The site on this antibiotic biosynthesis monooxygenase from Alphaproteobacteria poses a problem of mixed chemistry. It is a largely helical surface where isoleucine, leucine, proline and alanine lie among arginines and glutamates, so a binder has to cover nonpolar patches while accommodating charges of both signs. The binder here is a nanobody, numbered sequentially along its chain. All structures and binding changes below are predictions of a computational model, not observations.

Target sequence: MFTRTALFEGKILEGQEDAFFSAVEERLLPIWQRLPRAQNVRLYRPVRRDADAPEIFLVLEIDYPSIEAIEEAMASPERELAKSAHEAIMSMYEGRHYHLVSRRLADARPSD

Starting nanobody: EVQLVESGGGLVQAGGSLRLSCVASGITNAFQYAAWYRQPPGNERDWVATIDPWTTGYADSVKGRFTVSRDNAKNTLYLQMNSLEPEDTATYYCWDFDTKIWGQGTLVTVSS

Predicted complex (target, then binder):
Amino acid sequence: MFTRTALFEGKILEGQEDAFFSAVEERLLPIWQRLPRAQNVRLYRPVRRDADAPEIFLVLEIDYPSIEAIEEAMASPERELAKSAHEAIMSMYEGRHYHLVSRRLADARPSD
Amino acid sequence: EVQLVESGGGLVQAGGSLRLSCVASGITNAFQYAAWYRQPPGNERDWVATIDPWTTGYADSVKGRFTVSRDNAKNTLYLQMNSLEPEDTATYYCWDFDTKIWGQGTLVTVSS
């Protein structure tokens, strides 16, 4: 099990927070859900961070069964849809986004 | 049975225009998420344009010259091609992301 994580670093422009998250949820999420081989899609709006941590304002996680599945998704027509839709929201924030791909090491339940 | 049928291809001189159509049968509300691709003679299929409910996207080589659109009432996807160049010579295919079907293709030949 692998997760491709997108981290959006910077800030949403003043007064555009509601519009930004509405656009992400209404326009981008349906496209991300169509990516081939994707098994799960998770969005997070960070609400707190340590004082010296990067200013991340959006986290996207997409689960895939393998590295090969991620490569298939990244070469897909659905990826071109996602790029076009992302351009429509780029005016609402300043900053950059970048990715990491992680292998799941554990999926453990909390102790009661 | 879902089928996609492209039409409107033909021979046209450089600088000319054509409008391609892709009609879906066996399904309603086709082309909510859709694309046009083209395959030049002896080459791979290349992405041309995408459309979703909010936006469109274009390959750099066709931006400003081609326009993708749809008519939901006619279950039809369109590609308006203006200022055609010999390099636009290809078989053009439509693609529907929800049914994941290709059409049969329509040949466009642009003479110099």

In the starting complex, the binder's Y33 in CDR1 lies against the target's I31, R34 and L81. From CDR2, T50 meets L81, W54 covers E26 and R27, and T55 rests on S84. In CDR3, F97 spans the target's P77, E78 and L81, while D98 and K100 form salt bridges with R34 and E78, respectively. Framework residues Y37 and W47 reach the target's P77 and E80. Every swap is made in the binder, and each variant is compared with the parent, the best design up to that point.

The first variant combines Y33→S in CDR1 with T55→D and G57→A in CDR2, and is computed to be about neutral. Serine keeps the contact with the target's L81 but gives up I31 and R34. D55 leaves S84 and only grazes R27 and A88, while the new methyl of A57 settles against S84. Elsewhere, the binder's D52 gains a salt bridge to R27, K100 hydrogen-bonds to the R34 backbone, and W102 meets P77. These gains may offset the lost ring, though the swaps cannot be judged separately. The parent stays.

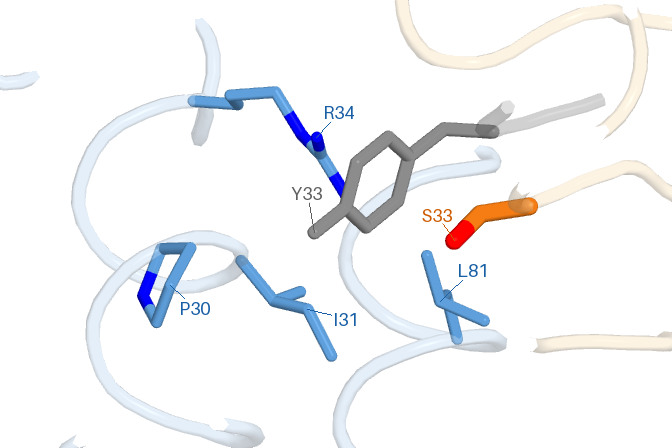
Y33→S near the target's P30, I31, R34 and L81, with the old side chain in gray, the new one in orange and target residues in blue. Each close-up shows one of several predicted models, with close polar atoms joined by dashes; some don't hold up in repeat predictions, and the text doesn't count them.

T55→Y and G57→V in CDR2, together with D98→N in CDR3, are computed to be unfavorable. The model cannot place this variant reliably, so only the old contacts offer clues. Positions 55 and 57 both gain bulk beside the target's S84, and asparagine lacks the charge that paired D98 with R34. Crowding or the missing charge could be responsible, and none of the swaps is kept.

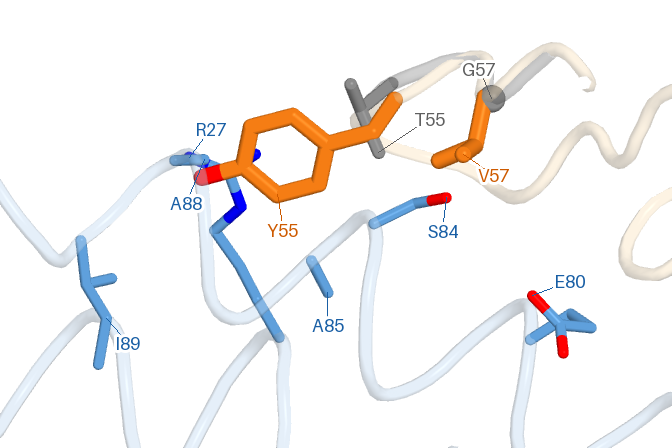
T55→Y and G57→V laid onto the parent's pose, with the target's R27, E80, S84, A85, A88 and I89.

For Y33→W alone, the computed effect is unfavorable. Tyrosine fits among the target's I31, R34 and L81, whereas the tryptophan variant has no dependable binding geometry. The larger indole may not fit the space between these residues. Tyrosine remains.

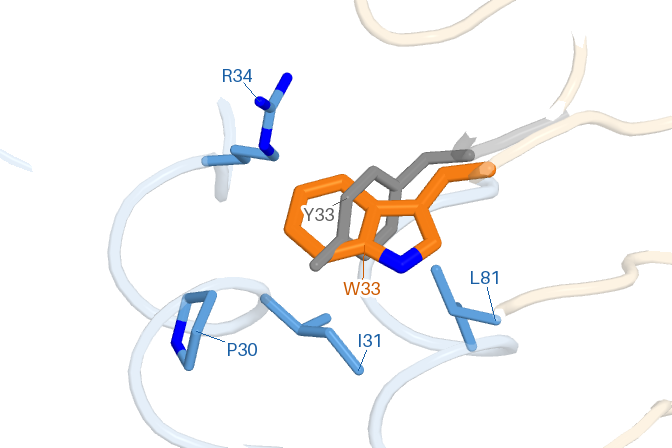
Y33→W beside the target's P30, I31, R34 and L81.

T55→V, a single swap in CDR2, is computed to be favorable. Valine has nearly the shape of threonine, with a methyl in place of the hydroxyl, and the contact moves from the target's S84 to A88. A plausible reading is that a compact, wholly nonpolar side chain suits the alanine methyl and can be covered without stripping water from a polar group. This variant becomes the parent.

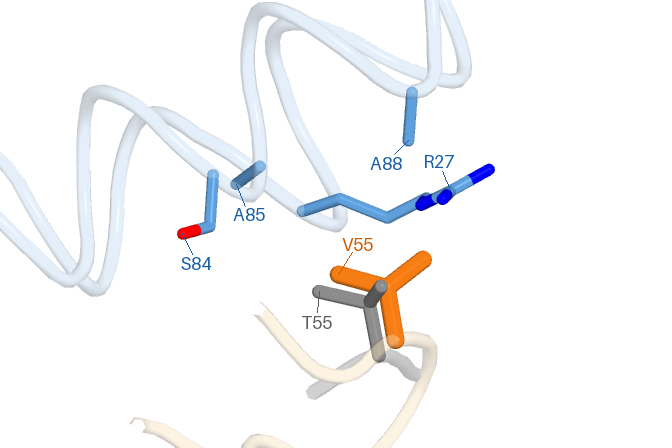
T55→V with the target's R27, S84, A85 and A88.

The next variant carries Y33→R in CDR1 plus F97→E and K100→N in CDR3, and is computed to be strongly unfavorable. No trustworthy complex emerges. In the parent, the two aromatic rings share the target's L81 and K100 pairs with E78. The swaps would put a positive charge near the target's R34 and a negative one near E78, while removing the lysine's salt bridge. Any of these could hurt, and the parent is unchanged.

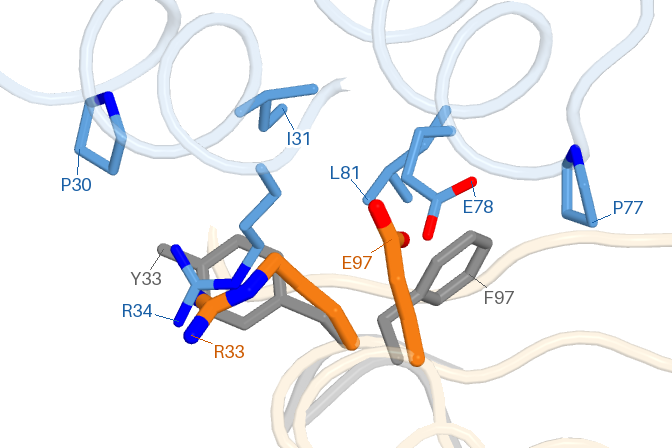
Y33→R and F97→E superimposed on the parent's pose, among the target's P30, I31, R34, P77, E78 and L81.

Swapping the binder's A34→S in CDR1 is computed to be unfavorable. Neither alanine nor serine makes a persistent contact with the target, so the contacts do not explain the result. Alanine stays.

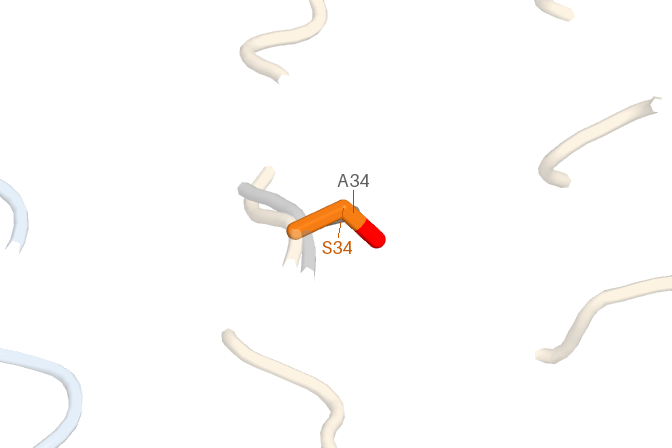
A34→S in the binder, with no target residue near enough to be drawn.

I51→T and V55→K in CDR2, with F97→L in CDR3, are together computed to be strongly favorable. Position 51 only brushes the target's L81, before and after. K55 trades A88 for contact with S84 and a salt bridge to E87. L97 keeps E78 and L81, leaves P77, and now lies against R34, to which its backbone also forms a hydrogen bond. The binder's W95 gains contact with E78 and L81, while Y33 loses R34 and T50 loses a hydrogen bond to S84. The smaller leucine may let CDR3 seat more closely, but this variant alone cannot assign the credit. All three swaps pass into the new parent.

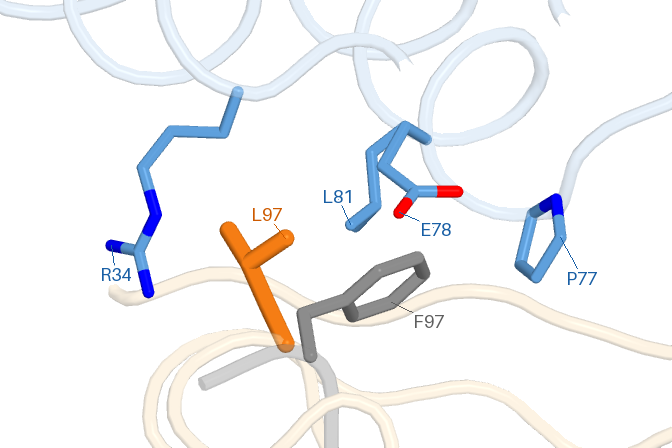
F97→L with the target's R34, P77, E78 and L81.

K55→V, which returns valine to this CDR2 position, is computed to be favorable. The salt bridge to the target's E87 and the lysine's contact with S84 disappear. In exchange, valine regains A88 and the binder's T50 recovers its hydrogen bond to S84. An exposed salt bridge on a flexible side chain often contributes little, and here it seems to be worth less than those restored contacts. The preceding gain therefore appears to have come despite the lysine. The parent now carries T51, V55 and L97.

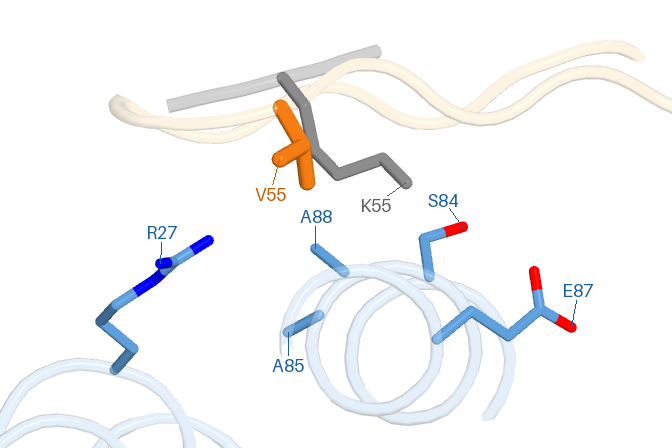
K55→V near the target's R27, S84, A85, E87 and A88.

With Y33→M in CDR1, T50→V in CDR2 and K100→M in CDR3, the computed change is strongly unfavorable. M33 reaches the target's P30, I31 and R34 but not L81. V50 keeps E80 and L81 and adds P77, yet has no hydroxyl to offer S84. M100 makes no lasting contact, forfeiting both the salt bridge to E78 and the hydrogen bond to the R34 backbone.

The binder also appears to shift: W47 gains S76, P77 and a hydrogen bond to the A75 backbone, while Y37 and W95 lose P77 and V55 loses A88. The new nonpolar contacts apparently fail to replace the polar ones, though no single swap can be blamed. The variant is dropped.

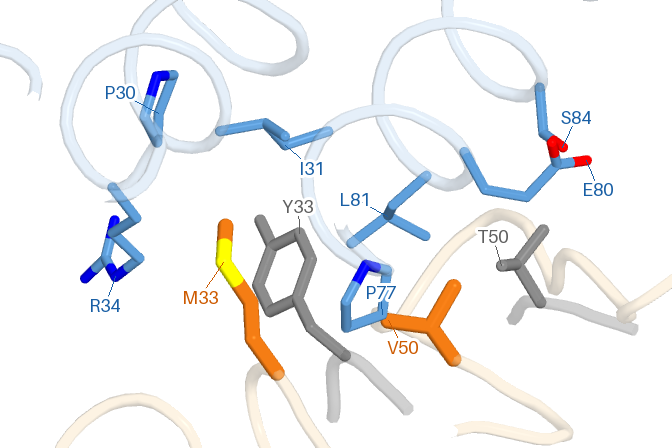
T50→V and Y33→M among the target's P30, I31, R34, P77, E80, L81 and S84.

A35→E in CDR1, D52→N in CDR2 and K100→Q in CDR3 form a set that is computed to be strongly unfavorable. The model finds no convincing placement for it. In the parent, A35 just reaches the target's P77, and D52 lightly contacts I31 and A85. Glutamate may be too large and too charged for the spot near P77, and glutamine cannot reproduce the ionic pairing of K100 with E78. The contributions cannot be separated, and the parent stands.

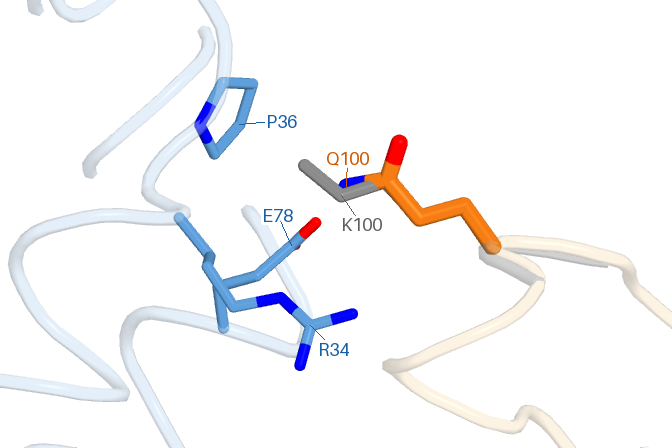
K100→Q overlaid on the parent's pose, with the target's R34, P36 and E78.

On its own, L97→Q in CDR3 is computed to be strongly unfavorable. Leucine sits against the target's L81 and alongside R34 and E78, whereas the glutamine variant cannot be positioned with any certainty. Glutamine could in principle make the same backbone hydrogen bond, which points to the side chain as the problem. A polar amide is probably a poor substitute for leucine's hydrocarbon tip in this spot. Leucine is retained.

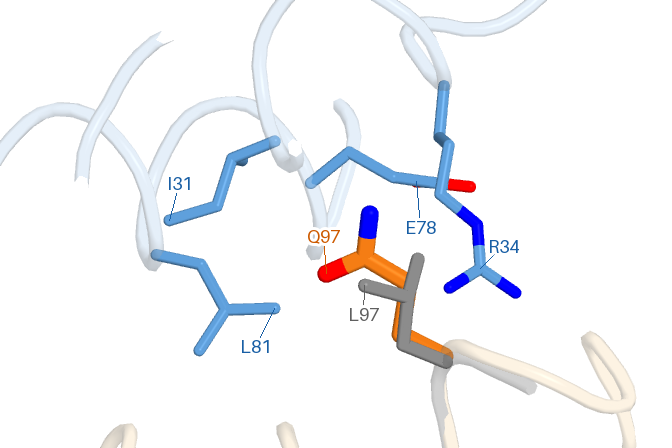
L97→Q placed on the parent's pose, surrounded by the target's I31, R34, E78 and L81.

Y33→R, now made alone, gives a change computed to be strongly unfavorable. The parent's tyrosine lies on the target's I31 and L81, and with arginine the bound arrangement is left undetermined. A long cationic side chain likely suits neither these nonpolar residues nor the nearby R34. This swap may also account for part of the earlier loss alongside F97→E and K100→N. It is not adopted.

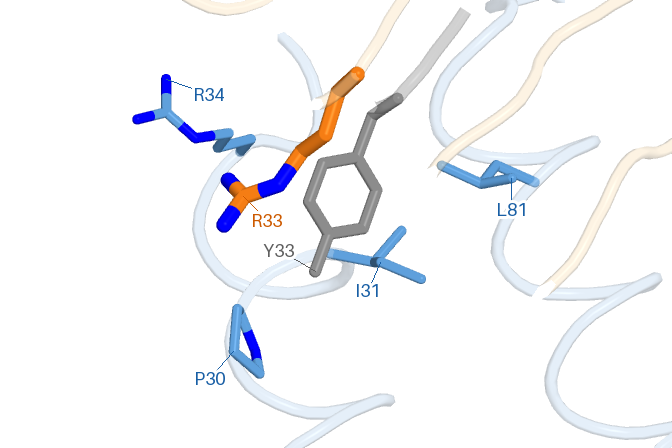
Y33→R near the target's P30, I31, R34 and L81.

The binder's A34→N is computed to be roughly neutral. Both residues only skim the target's L81. The binder's K100 adds close contact with E78, and Y33 loses L81. Since the larger asparagine is tolerated here and serine was not in an earlier parent, no simple rule of size or polarity fits this position. The parent keeps alanine.

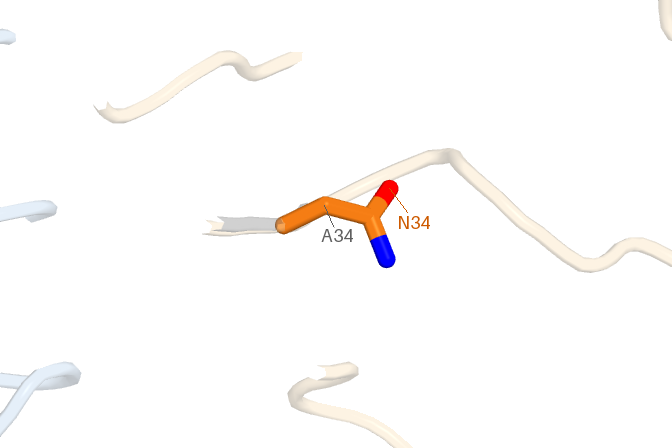
A34→N in the binder, where no target residue is close enough to show.

Y33→F is computed to make little difference. Phenylalanine contacts the target's I31 and L81 just as tyrosine does, which suggests that the ring supplies the useful contact and the hydroxyl is dispensable. Tyrosine stays in the parent.

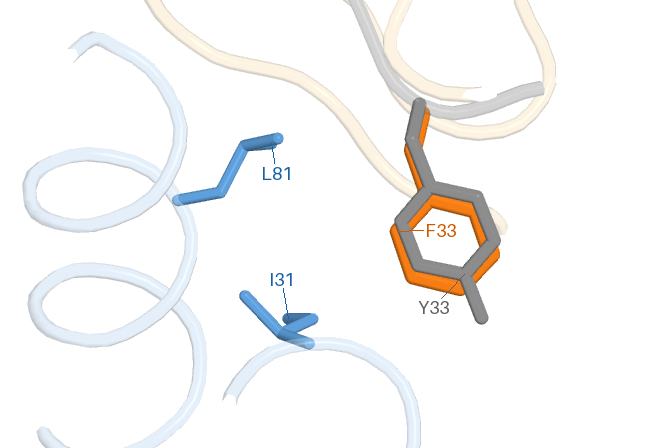
Y33→F against the target's I31 and L81.

Combining V55→P in CDR2 with L97→Y and D98→L in CDR3 is computed to be strongly unfavorable. The variant yields no reliable complex. Proline constrains the backbone where valine met the target's A88, tyrosine puts a large ring where leucine fitted among R34, E78 and L81, and L98 cannot form a salt bridge with R34. Each is a possible cause, and none is carried forward.

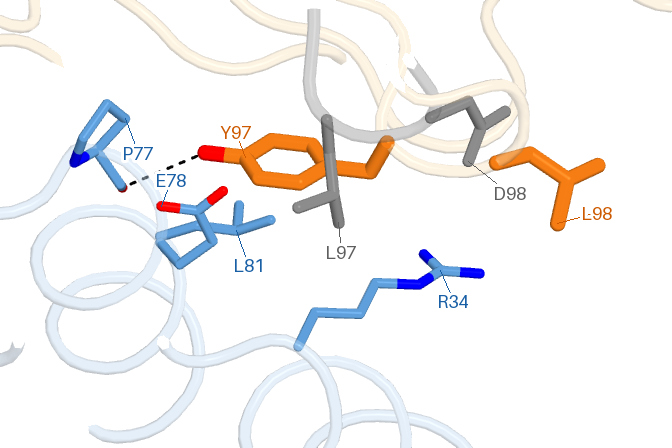
L97→Y and D98→L beside the target's R34, P77, E78 and L81.

L97→F, which restores the starting residue, is computed to be strongly unfavorable. Phenylalanine returns to the target's P77, E78 and L81, and position 97 loses both its side-chain contact and its backbone hydrogen bond with R34. The binder's Y33 regains R34, but W95 loses E78 and L81, and K100 loses its hydrogen bond to the R34 backbone. This single swap supports leucine as the main source of the gain from the earlier triple variant. The ring seems to keep the rest of CDR3 from seating as well, and the parent keeps L97.

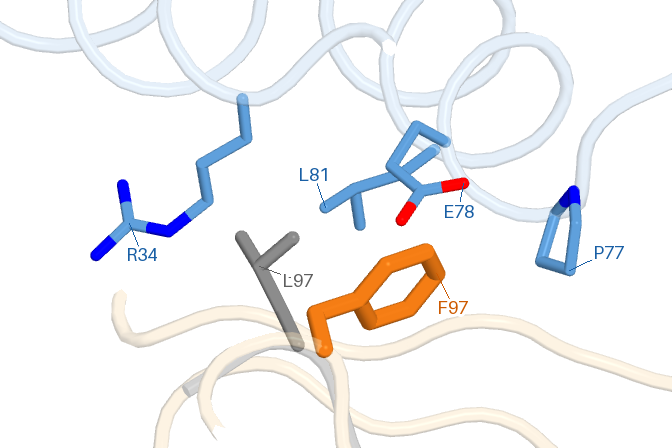
L97→F with the target's R34, P77, E78 and L81.

The best design overall is the parent established by K55→V. It differs from the start by I51→T, T55→V and F97→L, has a confidently modelled interface, and is computed to be far more favorable. The valine and leucine are each supported by single swaps, whereas I51→T is never tested alone.

Final nanobody: EVQLVESGGGLVQAGGSLRLSCVASGITNAFQYAAWYRQPPGNERDWVATTDPWVTGYADSVKGRFTVSRDNAKNTLYLQMNSLEPEDTATYYCWDLDTKIWGQGTLVTVSS

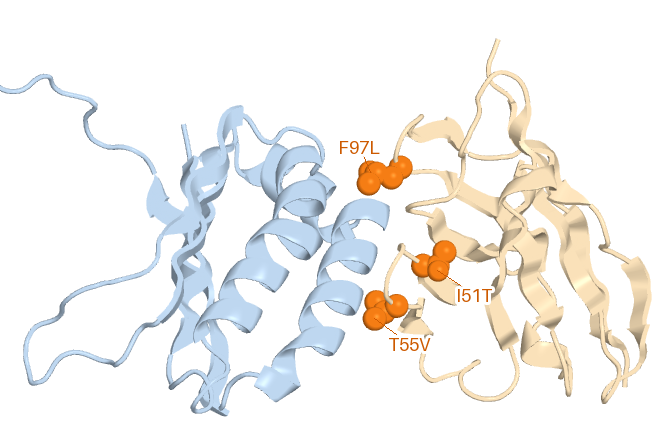
The whole final complex, with the target in pale blue, the binder in pale orange and side chains that differ from the start as orange spheres.

The predictions favor a binder that surrounds the target's L81 with well-fitted nonpolar surface and pairs the neighboring charges. Binder position 97 does best with leucine, which lies against R34, E78 and L81 and appears to make room for W95. Position 55 favors a compact nonpolar valine against A88, and position 33 accepts tyrosine or phenylalanine over I31 and L81. The favored design also keeps an acid at 98 for the target's R34, a lysine at 100 for E78 and the R34 backbone, and a hydroxyl at 50 for S84, although these are only ever changed in combination. Aromatics complete the interface, with W54 on E26 and R27, W47 on E80, and Y37, W95 and W102 on P77.

The predictions argue against phenylalanine or glutamine at binder position 97, tryptophan or arginine at 33, serine at 34, and trading valine at 55 for a lysine that reaches E87. More tentatively, they discourage removing the charges from CDR3.